# Design review: a minibinder for a bacterial acetyltransferase

The target is a bacterial acetyltransferase, from a group that includes ribosomal protein N-acetylases.

Target sequence: MDADVEIRTARLRLLSWRESHRDAFAAMHADPEVMADLGGPIDRTSSDAKLDRYIDTYQRYRTSRWAVESRDGRFLGYAGVMARPATTHPLGFHYEIGWRFNRTAWGHGYATESASAAIEHAVRVTKLDAIVAYALPDNLRSLKVMERLGLLRRADLDFSEATEDGGIFEALVWKVEIGRYR

Starting binder sequence: MDPETKRELIELARNYGLPAQFLPRNMDDWVEEFGRLKRDGSPEEMKEFVDEFIDRFEYLAMR

The two are predicted to dock like this:
């Protein structure tokens, strides 16, 4: 079992998950503004299951979503490079950078700061060829974070699917320039 | 494709934060396998199915 992970930035700590994070993680997923893009809040059982998946991913792949705290220990959200092993995914097996923050943490550059540190860590601890990010076309905040991170647009990797609600899901894909972190 | 089994799978996905707008319109293969595992699968097989299903569609958790 690897030791606990701690990645430090100027303002943040990215940490492997602890049981003490479960309440704050659930509170974030109970916030309808935070969860508006995912169909609304989820209950405690569902929140715990999501966190358990992040712990399992770390154990299997050495990188995952990390708990993001301010320097004084306040839970802000999560960020990290997560392995996506489903072979039926349009991108196949891949590593993906992502984040989600409490509403009170928005607007401070925390997504950019934490994602940059998480990418650097993942490149150091895992032999990976690529890290991708993808977002819905109307997720303007996340698109701005991708621009600030200097990610490369890969329109050739975009994917779409007709959805259960009668619409079309579209994901725009960016790639992390791994050489910038070696 | 059993409509009740489909509704159960959609509800399971919702509980993982995957509402219908992220799920494919044609879920026939997923629903058939879910139904089979409910009848004949081990707990480990069901867990692996759920992990793959959620992983396949949980790719938009950025906010």
């Amino acid at each position: 079992m690897d030791a606990d992970v701690e990645i430090r930035t100027a303002r943040l700590r990215l940490l492997s998950w602890r049981e003490s994070h479960r309440d704050a993680f659930a509170a974030m997923h109970a916030d309808p503004e935070v969860m508006a893009d995912l169909g609304g809040p989820i209950d405690r059982t569902s929140s715990d299951a999501k966190l358990d998946r992040y712990i399992d991913t770390y154990q299997r792949y050495r990188t995952s979503r990390w708990a993001v705290e301010s320097r004084d220990g306040r839970f802000l959200g999560y960020a990290g490079v997560m392995a996506r092993p489903a072979t039926t995914h349009p991108l196949g097996f891949h590593y993906e950078i992502g984040w989600r923050f409490n509403r009170t943490a928005w607007g401070h550059g925390y997504a950019t700061e934490s994602a940059s540190a998480a990418i650097e860590h993942a490149v150091r601890v895992t032999k990976l060829d690529a890290i991708v990010a993808y977002a819905l076309p109307d997720n303007l905040r996340s698109l701005k974070v991708m621009e600030r991170l200097g990610l490369l647009r890969r329109a050739d990797l975009d994917f779409s699917e007709a959805t259960e609600d009668g619409g079309i899901f579209e994901a725009l894909v960016w790639k992390v320039e791994i050489g910038r972190y070696r | 494709m059993d409509p009740e089994t489909k509704r159960e799978l959609i509800e399971l996905a919702r509980n993982y934060g995957l509402p219908a707008q992220f799920l494919p319109r044609n879920m026939d293969d997923w629903v058939e396998e879910f139904g089979r595992l409910k009848r004949d699968g081990s707990p480990e097989e069901m867990k692996e199915f759920v992990d793959e299903f959620i992983d396949r569609f949980e790719y938009l958790a950025m906010r």

All structures and binding effects here are computed predictions, not measurements.

## 1. P19A/E52R

Relative to the starting baseline, P19A/E52R makes a poorer predicted binder. The binder's loop residue P19 rests against target L38, and E52 in helix 3 against target A86. Both replacements only graze those partners, so looser packing at either site may be responsible.

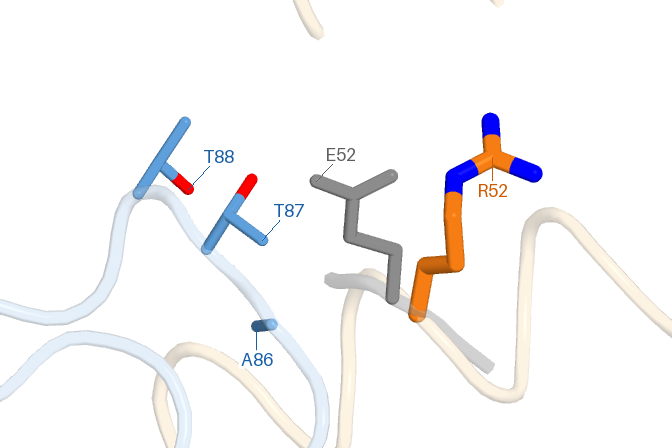
E52R near target A86, T87 and T88, with the old side chain gray, the new one orange and target residues blue. Dashes in these pictures mark polar contacts in a single prediction; the text counts only contacts that most of the models share.

## 2. F22Y/D55N

F22Y/D55N is expected to lower affinity. In the binder's loop, Y22 gains a hydrogen bond to the backbone of target L38 but leaves F169. In helix 3, neutral N55 hydrogen-bonds to target R53 but gives up the aspartate's salt bridge to R84, and the binder shifts. The lost charge is a plausible cause, though it is not tested alone.

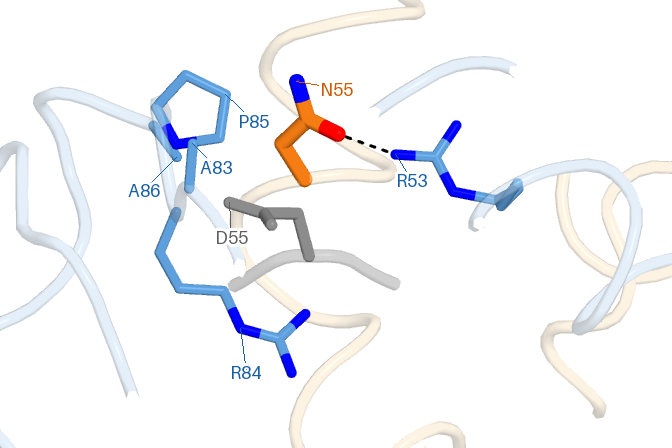
D55N with target R53, R84, P85 and A86.

## 3. L23N/F57K

The L23N/F57K variant is predicted to bind far worse. Binder loop residue L23 pairs its backbone with target E164, while F57 in helix 3 only brushes target E161. The variant cannot be placed reliably. Making both hydrophobic residues polar may undermine the binder's own fold.

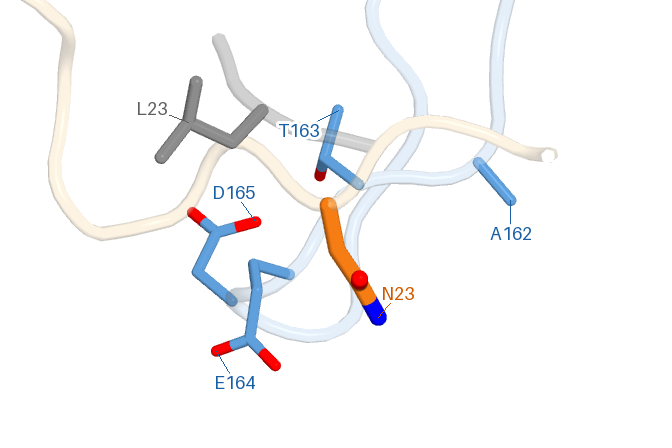
L23N laid onto the baseline pose, beside target A162 through D165.

## 4. I54L

What I54L does, basically, is reduce predicted binding. Either side chain in helix 3 lies against target R53, so that contact does not explain the result. The different branching may have indirect effects, since binder R25 loses contact with target T163 and binder R63 its backbone hydrogen bond to target W106.

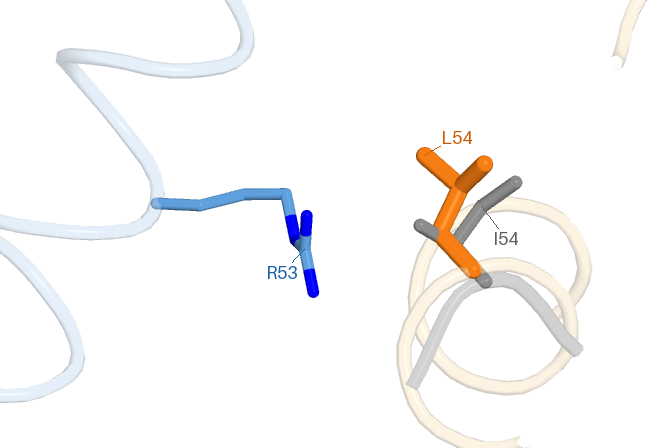
I54L beside target R53.

## 5. I10Y/R56L

Compared with the baseline, I10Y/R56L gives a weaker modelled binder, with no dependable placement. I10 in helix 1 touches target E164. R56 in helix 3 lies along target T88, H89 and P90 and forms a salt bridge with E161. Leucine cannot supply that charge, although the bulkier Y10 may also contribute.

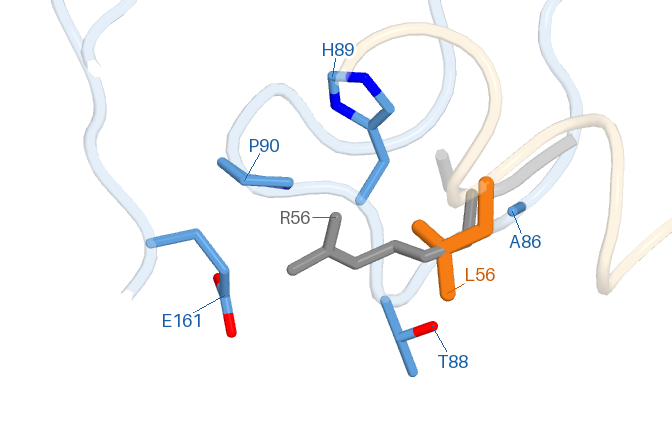
R56L with target T88, H89, P90 and E161.

## 6. Y16G/M27G

Y16G/M27G is expected to leave affinity about intact and is not kept. Glycine removes most of helix 1's packing between Y16 and target A49 and R53, along with loop residue M27's faint contact with target E164. The binder shifts, and a new salt bridge from its E58 to target R84 may compensate.

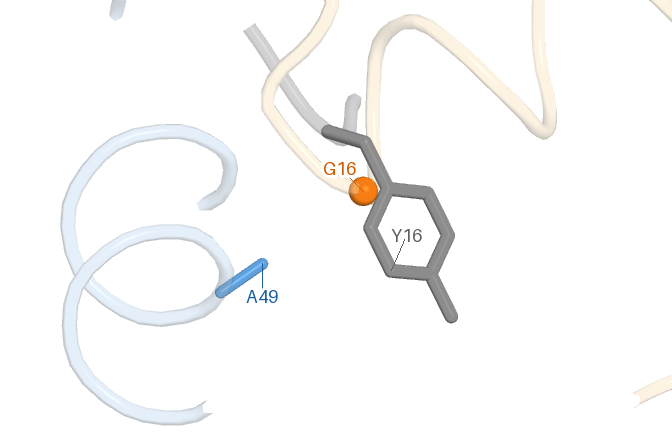
Y16G near target A49, with the old binder laid onto the new pose.

## 7. L23Y/M62D

The L23Y/M62D variant binds about equally in the prediction, and the baseline stays. Binder Y23 preserves the backbone bond to target E164. Near the binder's C-terminus, M62 sits among target W99, S142 and M146, whereas D62 forms salt bridges with target R65 and R84 in a shifted pose. Charge pairing appears to offset the lost hydrophobic packing.

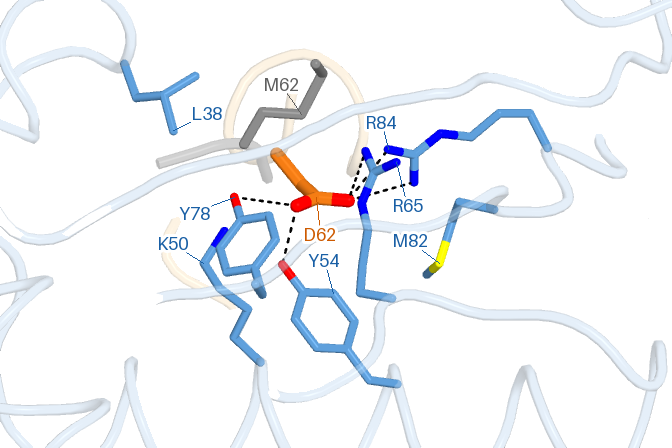
M62D near target Y54, R65, Y78 and R84, with the old binder laid onto the new pose.

## 8. P19N/R56K

The predicted effect of P19N/R56K is a large loss of binding. The replacements alter the binder's contact points with target L38 and with T88 through P90 and E161, and the resulting pose is uncertain. Lysine keeps the charge but lacks arginine's broad hydrogen-bonding group, while losing proline may loosen the loop.

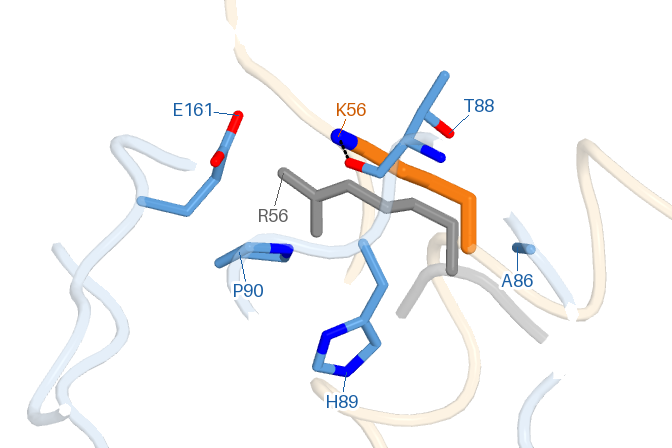
R56K with target T88, H89, P90 and E161.

## 9. G17F/Y59N

Relative to the baseline, G17F/Y59N makes a roughly equivalent predicted binder and is not kept. Both positions lie in binder loops. F17 adds packing against target I42 and K50. N59 retains the tyrosine's contacts with target Y134, F159 and F169 and hydrogen-bonds to H89. The added contacts bring no clear net benefit.

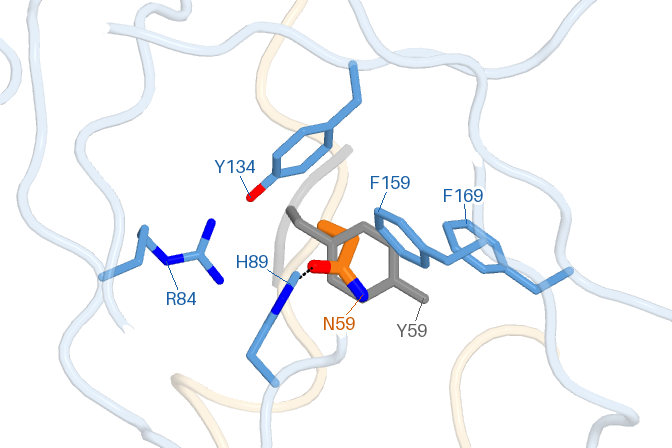
Y59N among target H89, Y134, F159 and F169.

## 10. M27Y

M27Y is expected to raise affinity and becomes the baseline. The loop tyrosine lies against target E164, which methionine scarcely reaches. Binder Q21 gains backbone hydrogen bonds with target E164 and D165, while binder K6 loses its salt bridge to E164. A closer fit along this target loop probably outweighs that loss.

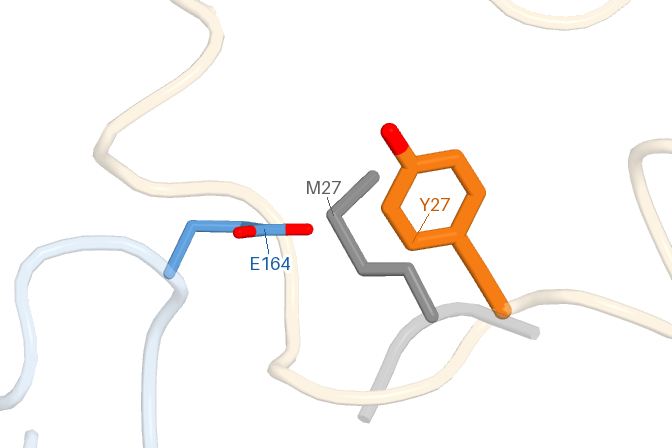
M27Y beside target E164.

## 11. Y27M/Y59R

The Y27M/Y59R variant is predicted to bind better and is carried forward. Restoring M27 gives up the previous loop contacts. Binder R59 turns the tyrosine's hydrogen bond with target E161 into a salt bridge and still touches F169. This candidate differs from the start only by Y59R, so that replacement accounts for the gain over the start, probably through charge complementarity.

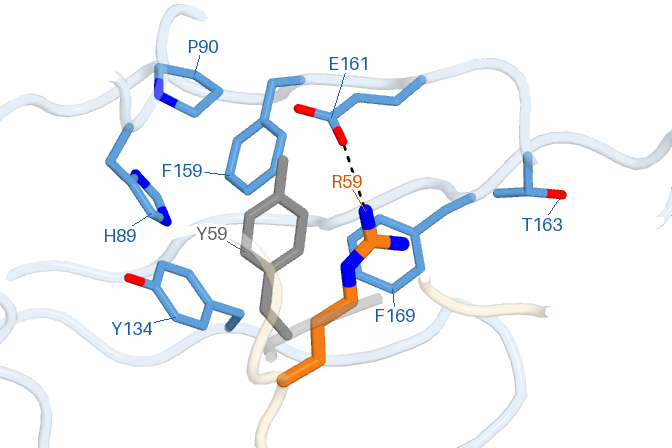
Y59R with target H89, F159, E161 and F169.

## 12. D55A/R59S

In essence, D55A/R59S sharply reduces computed binding. Binder A55 still touches target P85 and A86 but loses the salt bridges to R53 and R84. Binder S59 trades the bridge to target E161 for hydrogen bonds with H89 and Y134. These neutral contacts seem a poor substitute, though each replacement's share is unknown.

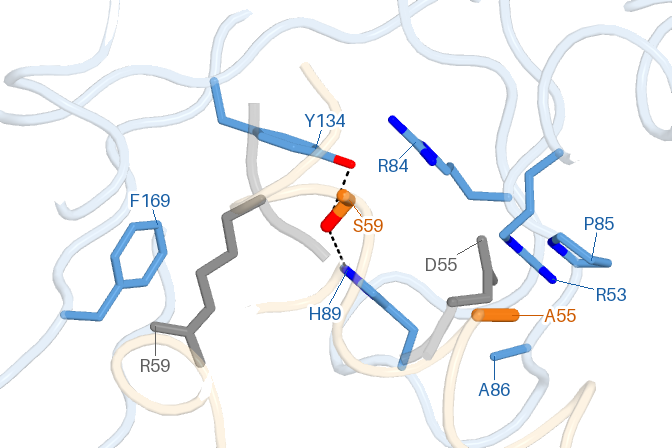
D55A/R59S with target R53, R84, H89 and Y134.

## 13. R25F/R59E

Against the baseline, R25F/R59E makes a much poorer predicted binder. In the binder's loop, F25 keeps the backbone pairing with target A162 but loses arginine's hydrogen bonds to the T163 and G166 backbone. Binder E59 contacts target H89 instead of pairing with E161, whose charge it now shares. Either loss could matter.

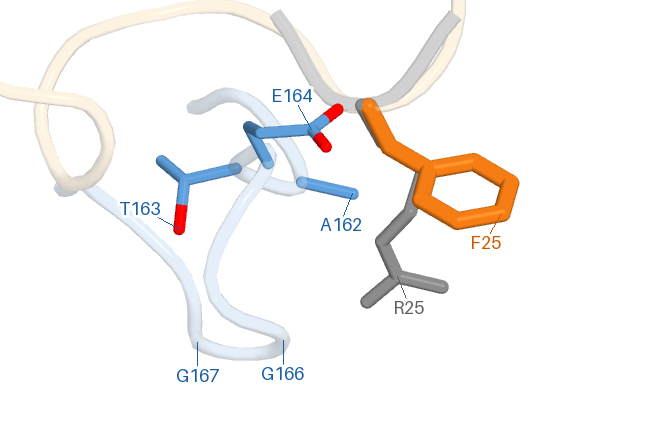
R25F beside target A162, T163 and G166.

## 14. N15E

N15E is expected to leave affinity essentially intact and is not adopted. This helix 1 position hydrogen-bonds to target S46 through its backbone before and after, which probably explains why the side chain matters little.

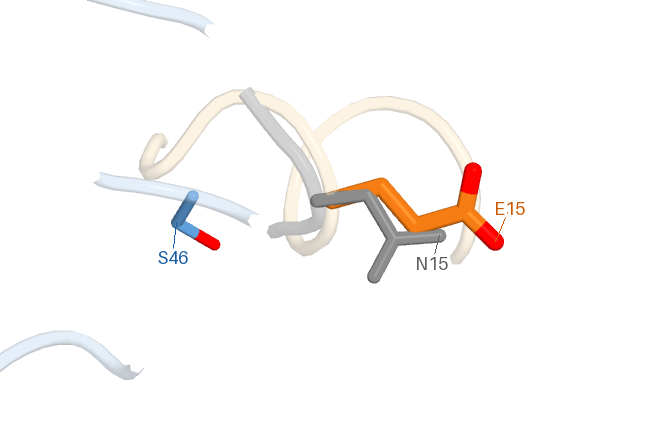
N15E beside target S46.

## 15. Q21M/P24M

The Q21M/P24M variant is predicted to bind much worse, and no trustworthy pose emerges. In the baseline's loop, Q21 rests on target D165 and P24 skims A162 through E164. Proline may hold this loop in shape for backbone pairing, but its role is not isolated.

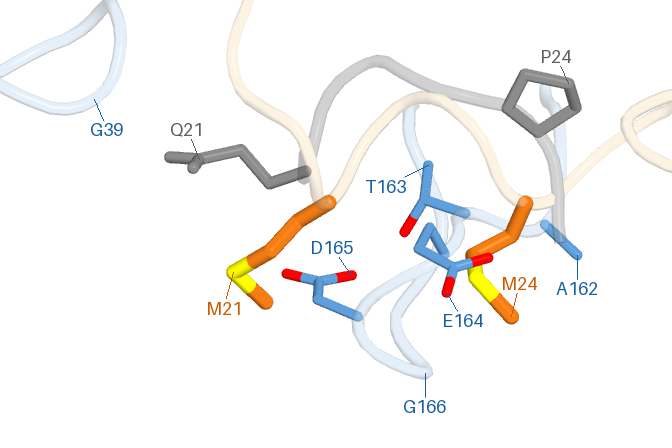
Q21M/P24M laid onto the baseline pose, near target G39 and A162 through G166.

## 16. L18I/E58D

What L18I/E58D does is boost predicted binding, making it the baseline. Binder loop position 18 has no persistent target contact with either residue. Just after helix 3, D58 keeps the salt bridges to target K50 and R53 and adds packing against R53. The shorter acid may fit more snugly, though I18 could help from within the binder.

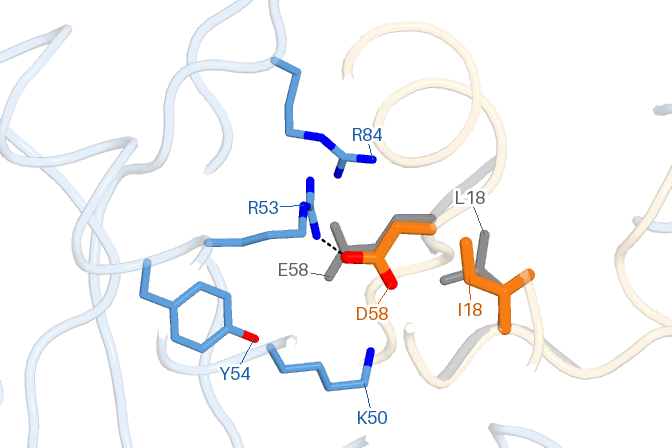
L18I/E58D with target K50, R53, Y54 and R84.

## 17. I10V/N15E

Relative to the new baseline, I10V/N15E gives a comparable modelled binder and is not kept. In helix 1, neither I10 nor V10 steadily engages the target, and E15 preserves the backbone bond to target S46, so the local interface changes little.

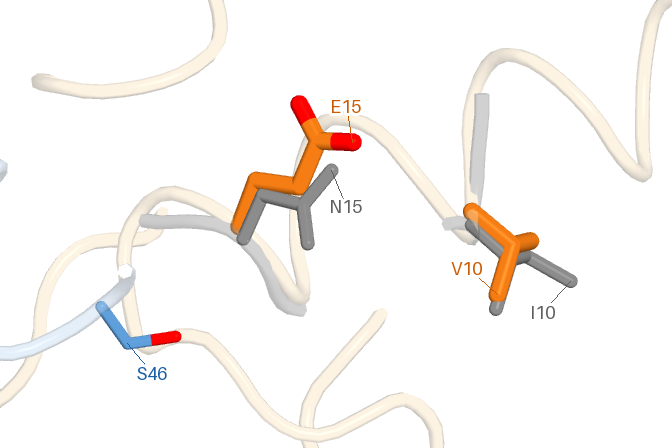
I10V/N15E with target S46.

## 18. N15E/Y16R

N15E/Y16R is expected to leave affinity about the same, and the baseline stands. Binder E15 loses the bond to target S46, and binder R16 lacks the tyrosine's packing against target A49 and R53. As in candidate 6, this end of helix 1 appears to contribute little.

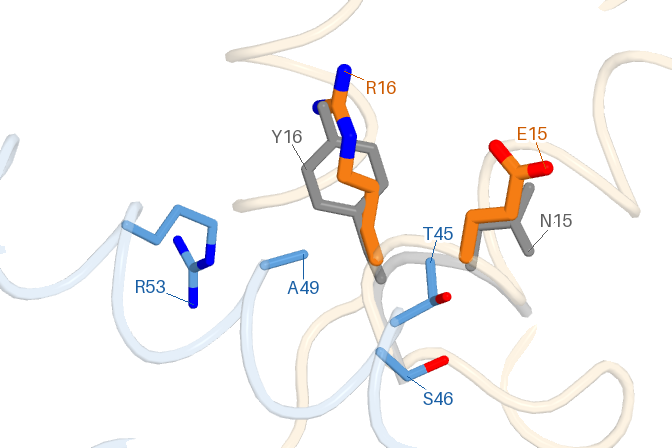
N15E/Y16R near target T45, S46, A49 and R53.

## What this target wants from a binder

The best design is candidate 16, which carries L18I/E58D/Y59R. It is predicted to bind far better than the start, with a confidently modelled interface.

Final binder sequence: MDPETKRELIELARNYGIPAQFLPRNMDDWVEEFGRLKRDGSPEEMKEFVDEFIDRFDRLAMR

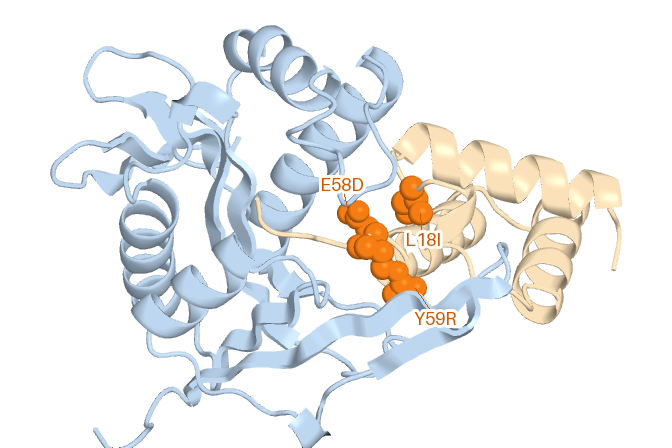
The final complex, with the target pale blue, the binder pale orange and side chains that differ from the start as orange spheres.

The predictions favor matched charges around the end of binder helix 3: aspartates at 55 and 58 facing target K50, R53 and R84, and arginines at 56 and 59 facing target E161. They also prefer isoleucine to leucine at binder position 54. In the binder's tail, M62 fills a pocket by target W99 and M146, although a variant with aspartate there fares similarly in a shifted pose.

Binder L23 and R25 pair their backbones with target E164 and A162, and the predictions favor preserving that binder loop. Tyrosine at 27 helps the starting design but is untested alongside R59. Binder positions 15 and 16 tolerate the replacements tried.

The changes to avoid are neutralizing binder D55, replacing R25 or R56, putting an acid at 59, and removing the loop prolines P19 or P24. Each of these cautions comes from paired replacements, so the individual costs remain inferences.